Target, a flagellar protein from Candidatus Marinimicrobia, possibly a single domain of it: MDQVRSVPRTGSPGAVTDTRPASDVTPFSEILGNKIKESDGLKFSAHAVRRLDDRGIMLSQNELSRLESGVQKMVDKGAQSSLLLMDDNAYIVSVKNRTVITAMDMQAARENVFTNIDSVAFL
Starting binder, a minibinder of 94 residues: SSYGHPAYLRLVYEGPLMRIELEADLREGPVLVVRWNFDPDVSVEEALRVLERLGRRILRRTRVSRRRMREFLEISKVVIRRNIEELRRRRRQQ

Structure prediction before any mutation:
């Protein structure tokens, strides 16, 4: 839904009165703007979260930004499903859904790479 | 490590042939793109030998270490083989 360009930023009609002005008008408008960005950003499946936790992988903000940028590059190149190599780990990402499906180390990637991957990238 | 993504590989099926596209961000100069087609039923191993040979030559011109170059090429070959196995499986099942 293209809420950004068509939504007035002043008062909201009806049950949902969340028409948002730009800038720092209120904390509520900033919260809604962050939710819109979050819905367009990189998501992690429950499985991927468990795999990261099991392997003790804690993604820093910089690492998350690298993954997001990498996924955007894969979108621009027409990929559907990518294996992204970052540091010593591999991430299977549905580029179409902007969702990290799972994470693994390089050894596991060699043994578990899946059939629907159409691209591989170093990040 | 100072560059975004020094290497990118894509596998494209445009039946009946497949195409491997290797893109590399060279240490000096423009992004290099190399493409080759192959028949997924009969020439997979030849296509992978091409990837190994050309990939090593091209990736040495990037900032990728020899270890990471090896990992990238190995993983890419696994991905390609898996895609071809799945393609063949789907064809058998219609």
């Amino acid at each position: 839904m293209d809420q950004v360009r068509s939504v007035p930023r002043t008062g909201s009609p009806g049950a949902v009165t969340d028409t948002r002005p730009a800038s720092d008008v209120t904390p509520f408008s900033e919260i809604l703007g962050n939710k819109i960005k979050e819905s367009d950003g990189l998501k992690f499946s429950a499985h991927a979260v468990r795999r990261l936790d099991d392997r003790g992988i804690m993604l820093s903000q910089n690492e998350l930004s690298r993954l997001e940028s990498g996924v955007q590059k894969m979108v621009d190149k027409g990929a559907q499903s990518s294996l992204l190599l970052m540091d010593d780990n591999a991430y299977i990402v549905s580029v179409k859904n902007r969702t990290v499906i799972t994470a693994m180390d390089m050894q596991a990637a060699r043994e578990n790479v899946f059939t629907n991957i159409d691209s591989v990238a170093f990040l | 490590s100072s560059y975004g993504h020094p290497a990118y590989l894509r596998l494209v099926y445009e039946g009946p042939l497949m195409r491997i596209e290797l893109e590399a961000d060279l240490r000096e100069g423009p992004v290099l793109v190399v493409r080759w087609n192959f028949d997924p039923d009969v020439s997979v191993e030849e296509a992978l030998r091409v990837l190994e040979r050309l990939g090593r030559r091209i990736l040495r011109r990037t900032r990728v270490s020899r270890r990471r170059m090896r990992e990238f090429l190995e993983i890419s070959k696994v991905v390609i083989r898996r895609n071809i196995e799945e393609l063949r499986r789907r064809r058998r099942q219609q």

Every statement about binding here is read from predicted structures; nothing has been measured.

The site on the target combines a strand edge, a greasy patch and a good deal of positive charge. The strand runs through S119, V120, A121 and F122 and ends near L123. Beside it lie the hydrophobic residues L83, L85, M106 and F114. The charge comes from K73 and K77 on one helix and from R110 on another, with R66 nearby.

The starting binder meets this site with two strands and a long helix. In its first strand, the backbones of A7, L9 and L11 H-bond to the backbones of F122, V120 and D118. E23, on the second strand, forms a salt bridge with K77. Along the helix, F72 packs against V120 and F122, V79 against I117 and V120, and E74 pairs with R110. Each design below is compared with the running best, which at first is this starting binder.

### Design 1: R10Y + I75E

R10 sits on the binder's first strand, where its side chain H-bonds to the backbone of K77 and lies against S119. I75, on the helix, rests on L83 and R110. This design replaces the first with an aromatic residue and the second with an acid.

The pair is predicted to be strongly deleterious, and the running best stays. The model finds no placement of this binder that it trusts, so there are no new contacts to compare. A likely contributor is the charge that I75E puts beside hydrophobic L83, but the two substitutions cannot be separated.

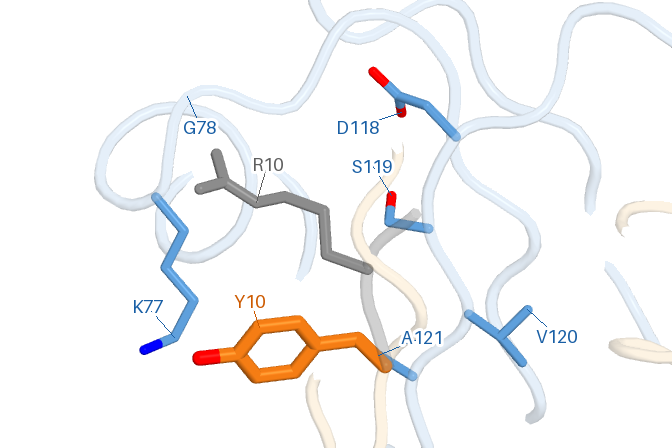
R10Y laid onto the earlier design's pose, with the old side chain gray, the new one orange and target residues including K77, S119 and V120 blue. Only one of the repeated predictions is pictured each time, with dashes for its possible hydrogen bonds; only those that persist from model to model count as bonds in the text.

### Design 2: R82Y + E86K

Both positions lie toward the far end of the binder's helix. R82 packs on V113 and F114 of the target, while E86 only grazes T115. One substitution trades a positive charge for an aromatic ring, and the other reverses a charge.

Predicted binding is weaker, and the design is set aside. Yet Y82 keeps V113 and F114 and adds T115, both by packing and by an H-bond. K86 H-bonds to N116, and E71 of the binder now packs on M106. The contacts do not explain the loss.

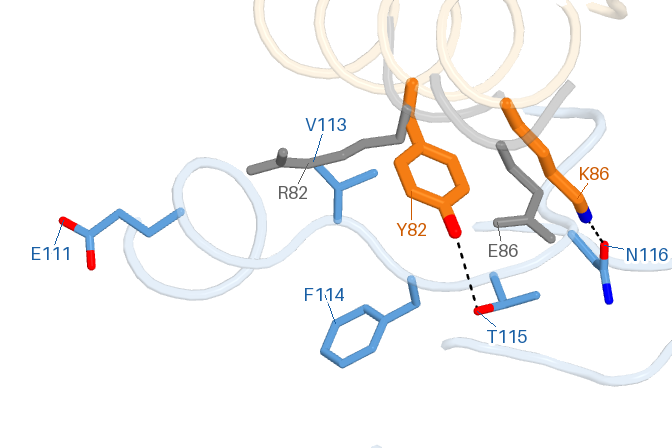
R82Y and E86K beside V113, F114, T115 and N116 of the target.

### Design 3: R90K

R90 is near the end of the helix and H-bonds to N116 on the target. Lysine keeps the positive charge but changes the group that carries it.

This substitution is predicted to be neutral, so the running best is unchanged. K90 holds no lasting contact with the target, and R10 no longer packs on S119. The H-bond to N116 therefore seems to add little to the prediction, at least while the charge at position 90 is kept.

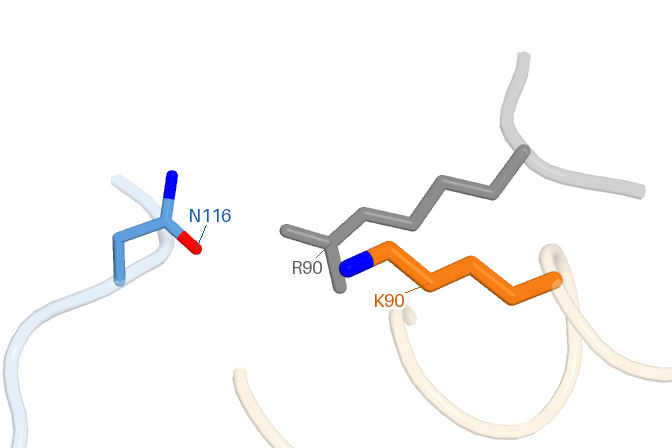
R90K near N116 of the target.

### Design 4: E71Q

E71 lies on the helix at the edge of the interface, touching M106 and R110 only lightly. Glutamine has nearly the same size but no charge.

Predicted affinity hardly moves, and the design is not carried forward. Q71 now packs on M106. Losing the negative charge near R110 appears to cost little here, perhaps because E74 already forms a salt bridge with that arginine.

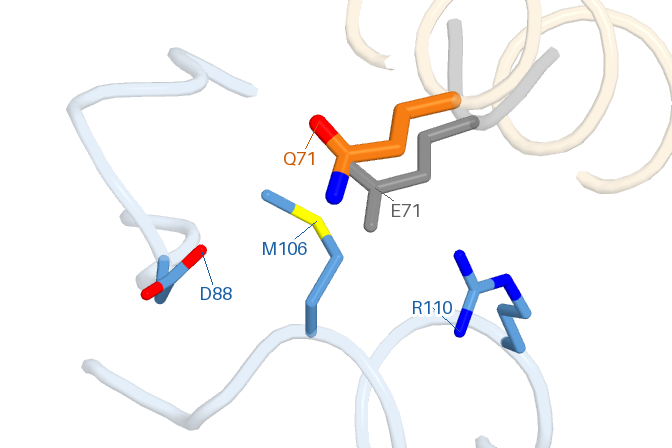
E71Q with D88, M106 and R110 of the target.

### Design 5: R90Y

Position 90 changes again, this time from arginine to tyrosine. The running best still has R90 H-bonded to N116.

The design is predicted to bind more weakly than the running best, which remains in place. Y90, like K90 before it, makes no steady contact with the target. Since lysine lost the same H-bond without penalty, the missing bond is a poor explanation. The loss of positive charge is a possible one, though the contacts do not show how it would act.

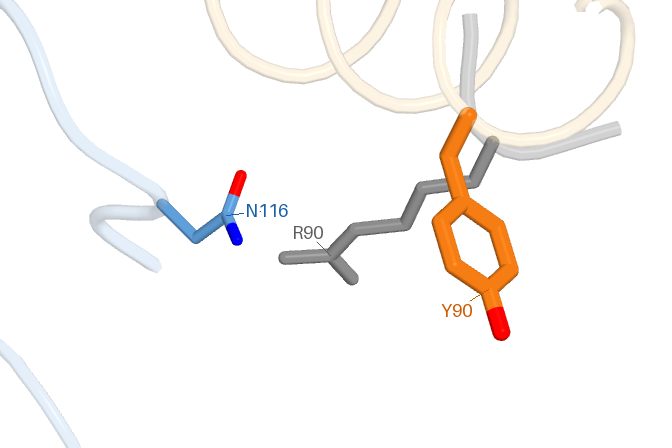
R90Y near N116 of the target.

### Design 6: R10T

R10 returns, now changed alone. Its long, charged side chain H-bonds to the backbone of K77 and packs on S119. Threonine is short and uncharged.

Predicted binding is much stronger, and this design becomes the running best. T10 packs on M74, K77 and S119. Around it, Y8 gains contact with K73, E21 forms a salt bridge with K77, and E23 packs on K77, while H5 and P6 lose their packing on K73 and F122. A plausible reason is charge: arginine sits poorly beside a lysine, and removing it leaves K77 to the binder's acids.

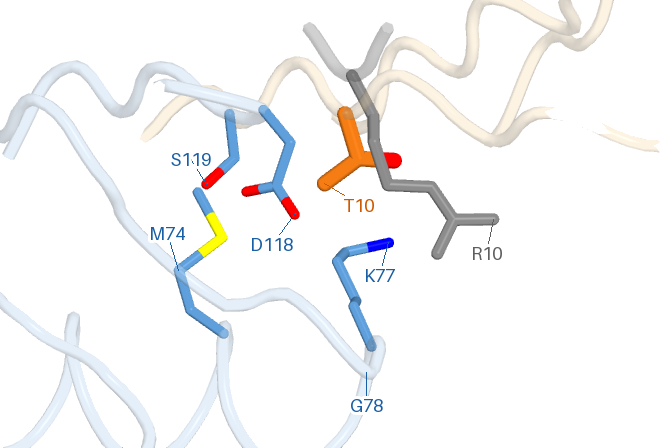
R10T beside M74, K77, D118 and S119 of the target.

### Design 7: L9F + E23Y

L9, in the middle of the first strand, H-bonds through its backbone to the backbone of V120. E23, on the second strand, now forms salt bridges with both K73 and K77. Here each becomes an aromatic residue.

The combination is expected to hurt badly, and the running best holds. F9 keeps the backbone bond and also packs on V120. Y23 packs on K77 but cannot form a salt bridge, and E21 loses its own with K77. D25 picks up K73, and P6 and P30 gain contacts with F122 and K77. The lost negative charge at 23 may matter most, though the pair leaves this open.

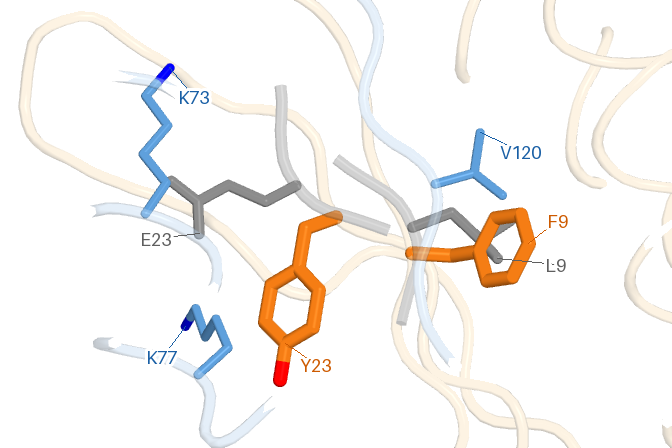
L9F and E23Y with K73, K77 and V120 of the target.

### Design 8: P6W + S76V

P6 is in the loop before the first strand and brushes F122 and L123. S76 is on the helix and comes only marginally close to V120. Both substitutions add hydrophobic bulk.

Predicted affinity falls steeply, so the design is dropped. W6 packs on S69 and L123, and V76 packs on V120. Each residue touches more of the target than the one it replaces, so the contacts give no account of the result.

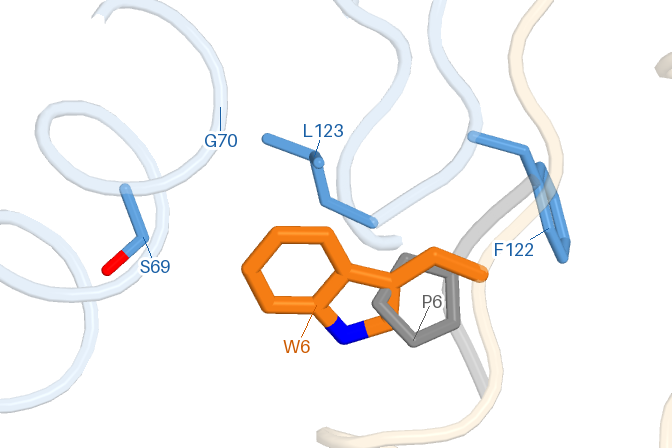
P6W with S69, G70, F122 and L123 of the target.

### Design 9: E21Q + F72G

E21, on the second strand, forms a salt bridge with K77. F72, on the helix, packs across V120, A121 and F122. One substitution removes a charge, and the other removes an entire aromatic side chain.

The design is predicted to bind far more weakly, and the running best is kept. Q21 has no steady contact, G72 scarcely reaches F122, and the binder takes a different pose. Losing a large hydrophobic side chain from the strand's face is a likely part of the cause, though E21Q may share in it.

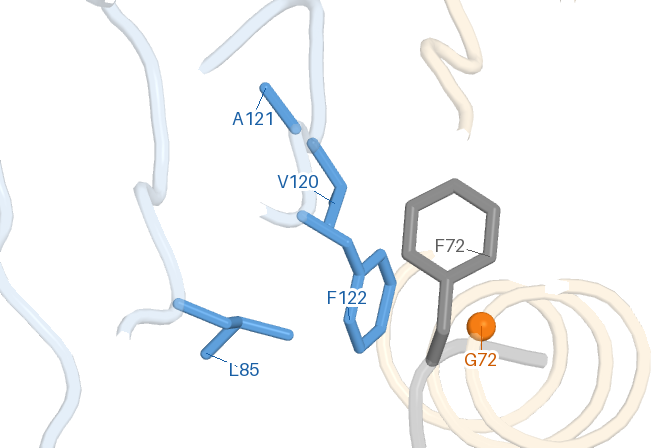
F72G against L85, V120, A121 and F122 of the target.

### Design 10: R68K + I75K

On the helix, R68 packs on F122 and its side chain H-bonds to the backbone of L123, although it lies close to the like charge of R66. I75 packs on L85 and R110. Both positions become lysine.

Together these substitutions are predicted to be severely deleterious, and nothing is carried forward. The model again settles on no reliable placement, leaving no new contacts to read. A lysine at 75 would bring positive charge toward R110 and hydrophobic L85, a probable source of trouble, but R68K is not cleared.

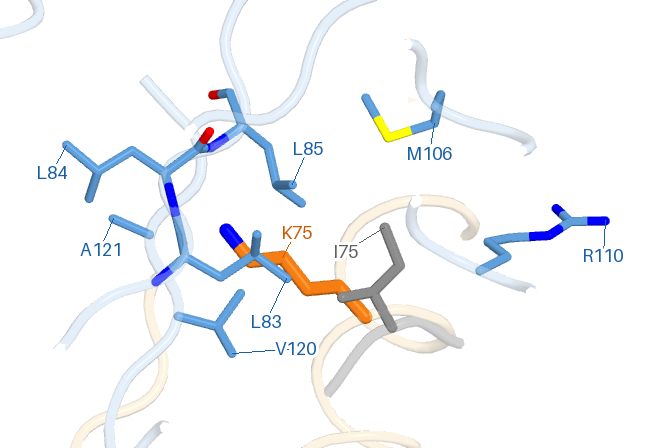
I75K laid onto the earlier design's pose, with L83, L85, M106 and R110 among the target residues.

### Design 11: E23N

E23 is changed alone. In the running best it forms salt bridges with K73 and K77 and packs on K77. Asparagine is polar but shorter and uncharged.

Even by itself, this substitution is expected to weaken binding greatly, and the running best stands. N23 manages an H-bond to K77, but both salt bridges are gone and T10 no longer packs on K77. The simplest inference is that the two lysines need a negative charge here, not just a polar group.

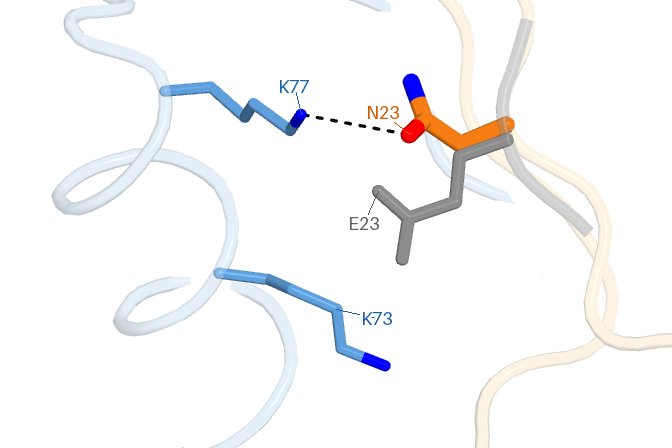
E23N facing K73 and K77 of the target.

### Design 12: A7Y + L11V

A7 and L11 stand near opposite ends of the first strand. Their backbones H-bond to the backbones of F122 and D118, and L11 also packs on D118. The first residue becomes much larger, the second slightly smaller.

Predicted binding is weaker, and the design goes no further. Both backbone bonds survive, Y7 adds packing on F122, and V11 still packs on D118. R67 gains a salt bridge with D88 and I75 reaches V120, while R82 loses T115. These contacts do not account for the loss.

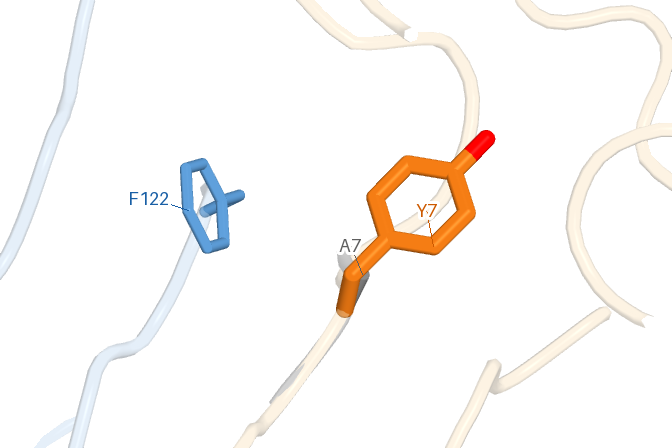
A7Y beside F122 of the target.

### Design 13: Y8W + T10H

Y8 spreads over K73, M74, K77, A121 and L123, and its strand neighbor T10 packs on M74, K77 and S119. Both receive larger aromatic side chains.

This pair is predicted to do great harm, leaving the running best as it was. W8 keeps M74, K77 and A121 but loses K73 and L123. H10 lies on D118 and S119, away from M74 and K77. Elsewhere, E23 stops packing on K77 and R82 on T115. The added size may fit poorly at one or both positions; the design cannot say which.

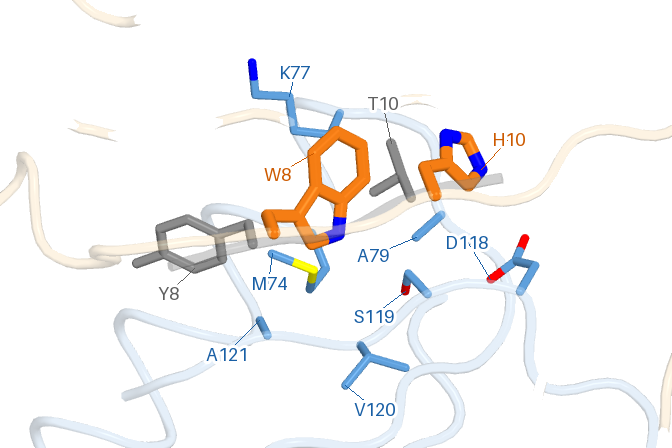
Y8W and T10H with M74, K77, D118, S119 and A121 among the target residues.

### Design 14: S76V + R82I

S76 is once more changed to valine, now alongside R82I. S76 barely meets V120, whereas R82 packs on V113, F114 and T115.

Predicted affinity drops sharply, and the running best remains. V76 packs on V120, as does L9, and I82 retains V113 and F114 but not T115. That one lost contact looks too small to explain so large a fall, and the rest of the listed contacts offer no better reason.

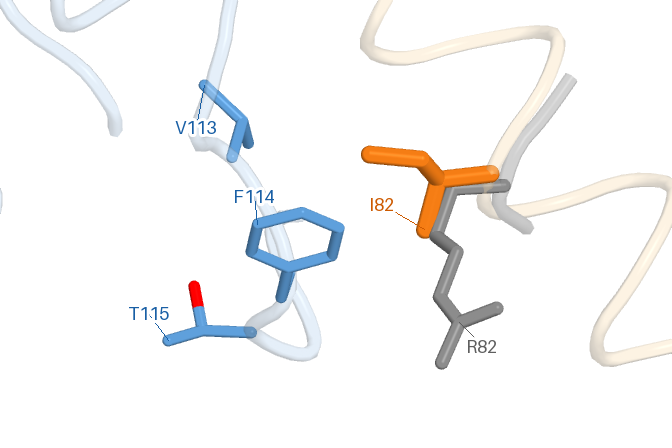
R82I against V113, F114 and T115 of the target.

### Design 15: A7V + I75F

The backbone of A7 H-bonds to that of F122, and I75 packs on L85 and R110. Valine adds a little bulk on the strand, and phenylalanine adds an aromatic ring on the helix.

The design is predicted to bind more tightly and takes over as the running best. V7 keeps the backbone bond. F75 packs on L83, L85, M106, A109, R110 and F114. E23 also packs on K73, R68 H-bonds to the backbone of F122, and E71 packs on F122, while R82 loses T115. The broad hydrophobic contact of F75 is the likelier source of the gain, but A7V is not tested apart from it.

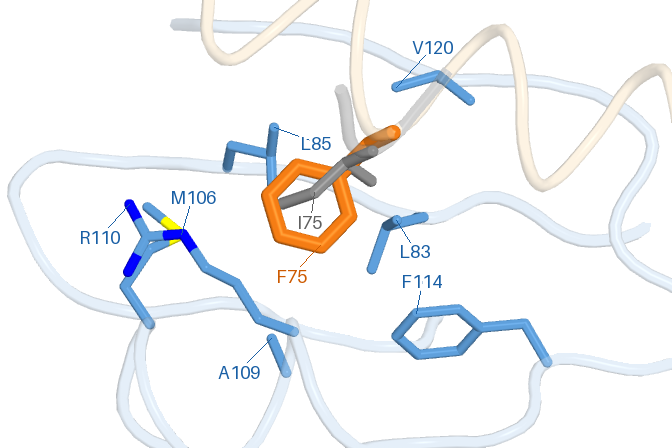
I75F among L83, L85, M106, A109, R110 and F114 of the target.

### Design 16: V7T + E23W

V7 holds its backbone H-bond to F122, and E23 packs on and forms salt bridges with both K73 and K77. Here the strand residue becomes polar and the acid becomes a large aromatic.

A large loss of binding is predicted, and the running best is retained. T7 keeps the backbone bond. W23 packs on K77 alone, with no salt bridge, and E21 loses its salt bridge with K77. D25 gains one with K73, and E71 leaves F122. As with E23N, the missing negative charge is a reasonable suspect, with V7T a possible accomplice.

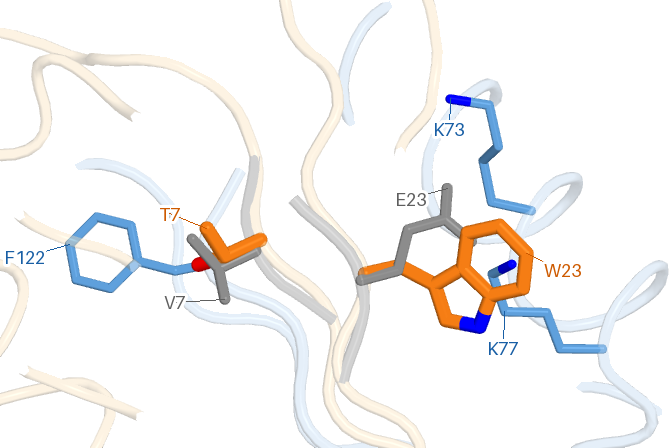
V7T and E23W with K73, K77 and F122 of the target.

### Design 17: V78L

V78 lies on the helix but has no steady contact with the target. Leucine is slightly larger and equally hydrophobic.

The substitution makes no real difference to predicted binding, so the running best does not change. L78 just grazes R110, the pose shifts, and R68 comes close to the like charge of R66. A small change at a residue outside the main contacts would be expected to matter little.

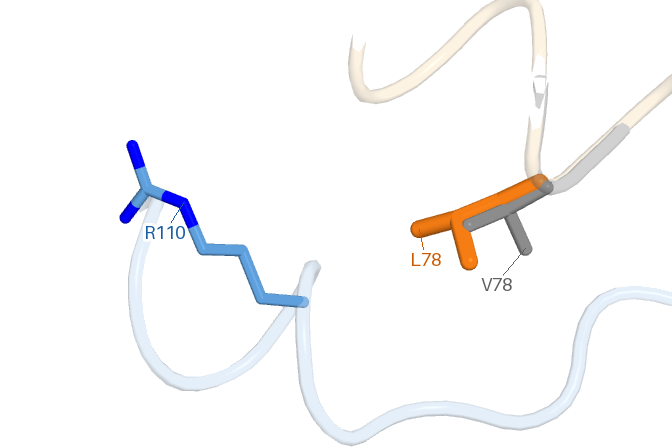
V78L near R110 of the target, with the old binder laid onto the new pose.

### Design 18: H5L + R68W

H5, in the leading loop, only skims F122. R68 does more: its side chain H-bonds to the backbones of F122 and L123 and packs on F122. Leucine and tryptophan replace them.

The design is expected to bind less well than the running best, which is kept. L5 has no steady contact. W68 still packs on F122 but makes neither H-bond. Losing those polar contacts is a fair explanation, although H5L changes at the same time.

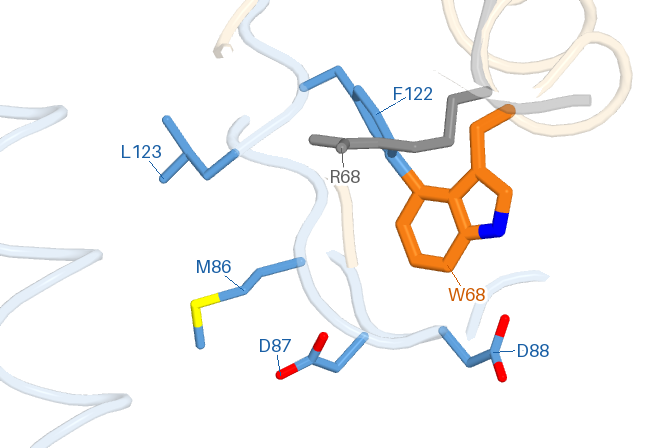
R68W with D87, D88, F122 and L123 among the target residues.

### Design 19: L26A + E71I

L26 sits in the loop after the second strand and does not steadily touch the target. E71, on the helix, forms a salt bridge with R110 and packs on F122. The first substitution trims a side chain, and the second swaps an acid for a hydrophobic residue.

Predicted binding is stronger, and the design becomes the running best. A26 still makes no contact. I71 packs on M106 and F122, V7 now packs on F122, and D25 forms a salt bridge with K73, though R68 again nears R66. Hydrophobic I71 suits M106 and F122, which may outweigh the lost salt bridge, but L26A could also contribute.

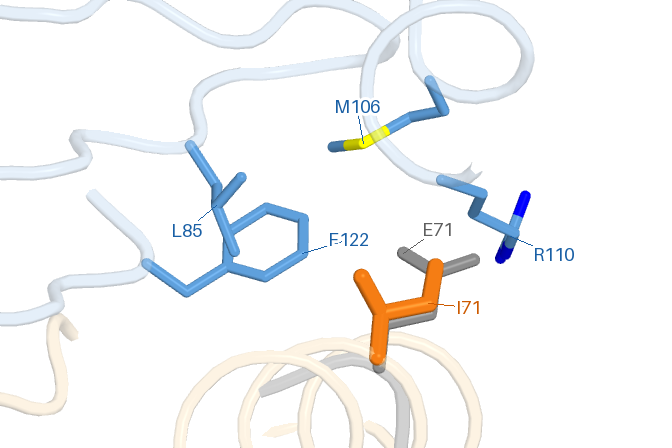
E71I beside L85, M106, R110 and F122 of the target.

### The overall best

The last design is the best of the series, and its predicted binding is far stronger than that of the starting binder. It carries A7V, R10T, L26A, E71I and I75F: SSYGHPVYLTLVYEGPLMRIELEADAREGPVLVVRWNFDPDVSVEEALRVLERLGRRILRRTRVSRRRMRIFLEFSKVVIRRNIEELRRRRRQQ

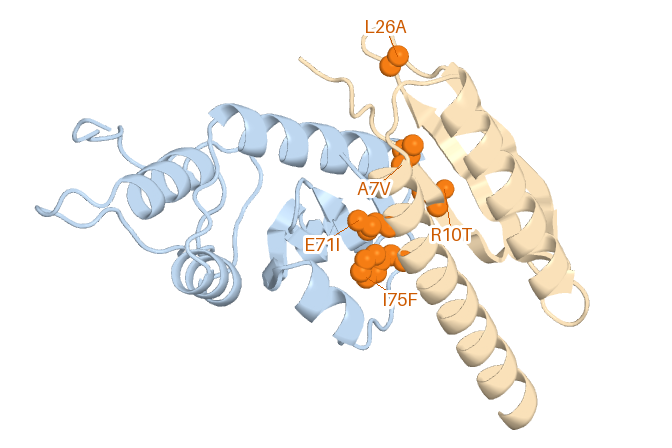
The whole final complex, target pale blue and binder pale orange, with the side chains that differ from the start as orange spheres.

### What this target wants from a binder

The predictions favor a binder whose first strand pairs with the target's strand edge, through the backbones of positions 7, 9 and 11. Position 10 wants a small, uncharged side chain: threonine gives a large gain alone, while tyrosine and histidine appear only in losing pairs. At position 7, valine belongs to a winning pair, and tyrosine and threonine to losing ones.

The clearest requirement is negative charge facing K73 and K77. Position 23 should stay glutamate, since asparagine alone is predicted to cost a great deal, and tyrosine and tryptophan fail in pairs. E21 and D25 add to this acidic face, though E21Q was tried only together with F72G.

The helix should offer hydrophobic side chains to the greasy patch. Phenylalanine at 75 is favored beside L83, L85, M106 and F114, whereas glutamate and lysine there both belong to failed pairs. Isoleucine at 71 is favored beside M106 and F122, and F72 is best kept large. E74 can still pair with R110. R68 is best left as arginine, since lysine and tryptophan both occur in losing pairs.

Hydrophobic bulk is not welcome everywhere. P6W, Y8W and S76V all sit in designs with large predicted losses, even where contacts increase, so more contact is no guarantee of a better prediction. R82 is also safest unchanged, with the same doubt about paired substitutions. Farther out, position 90 tolerates lysine but not tyrosine, and V78L is neutral, so neither position offers an evident route to improvement.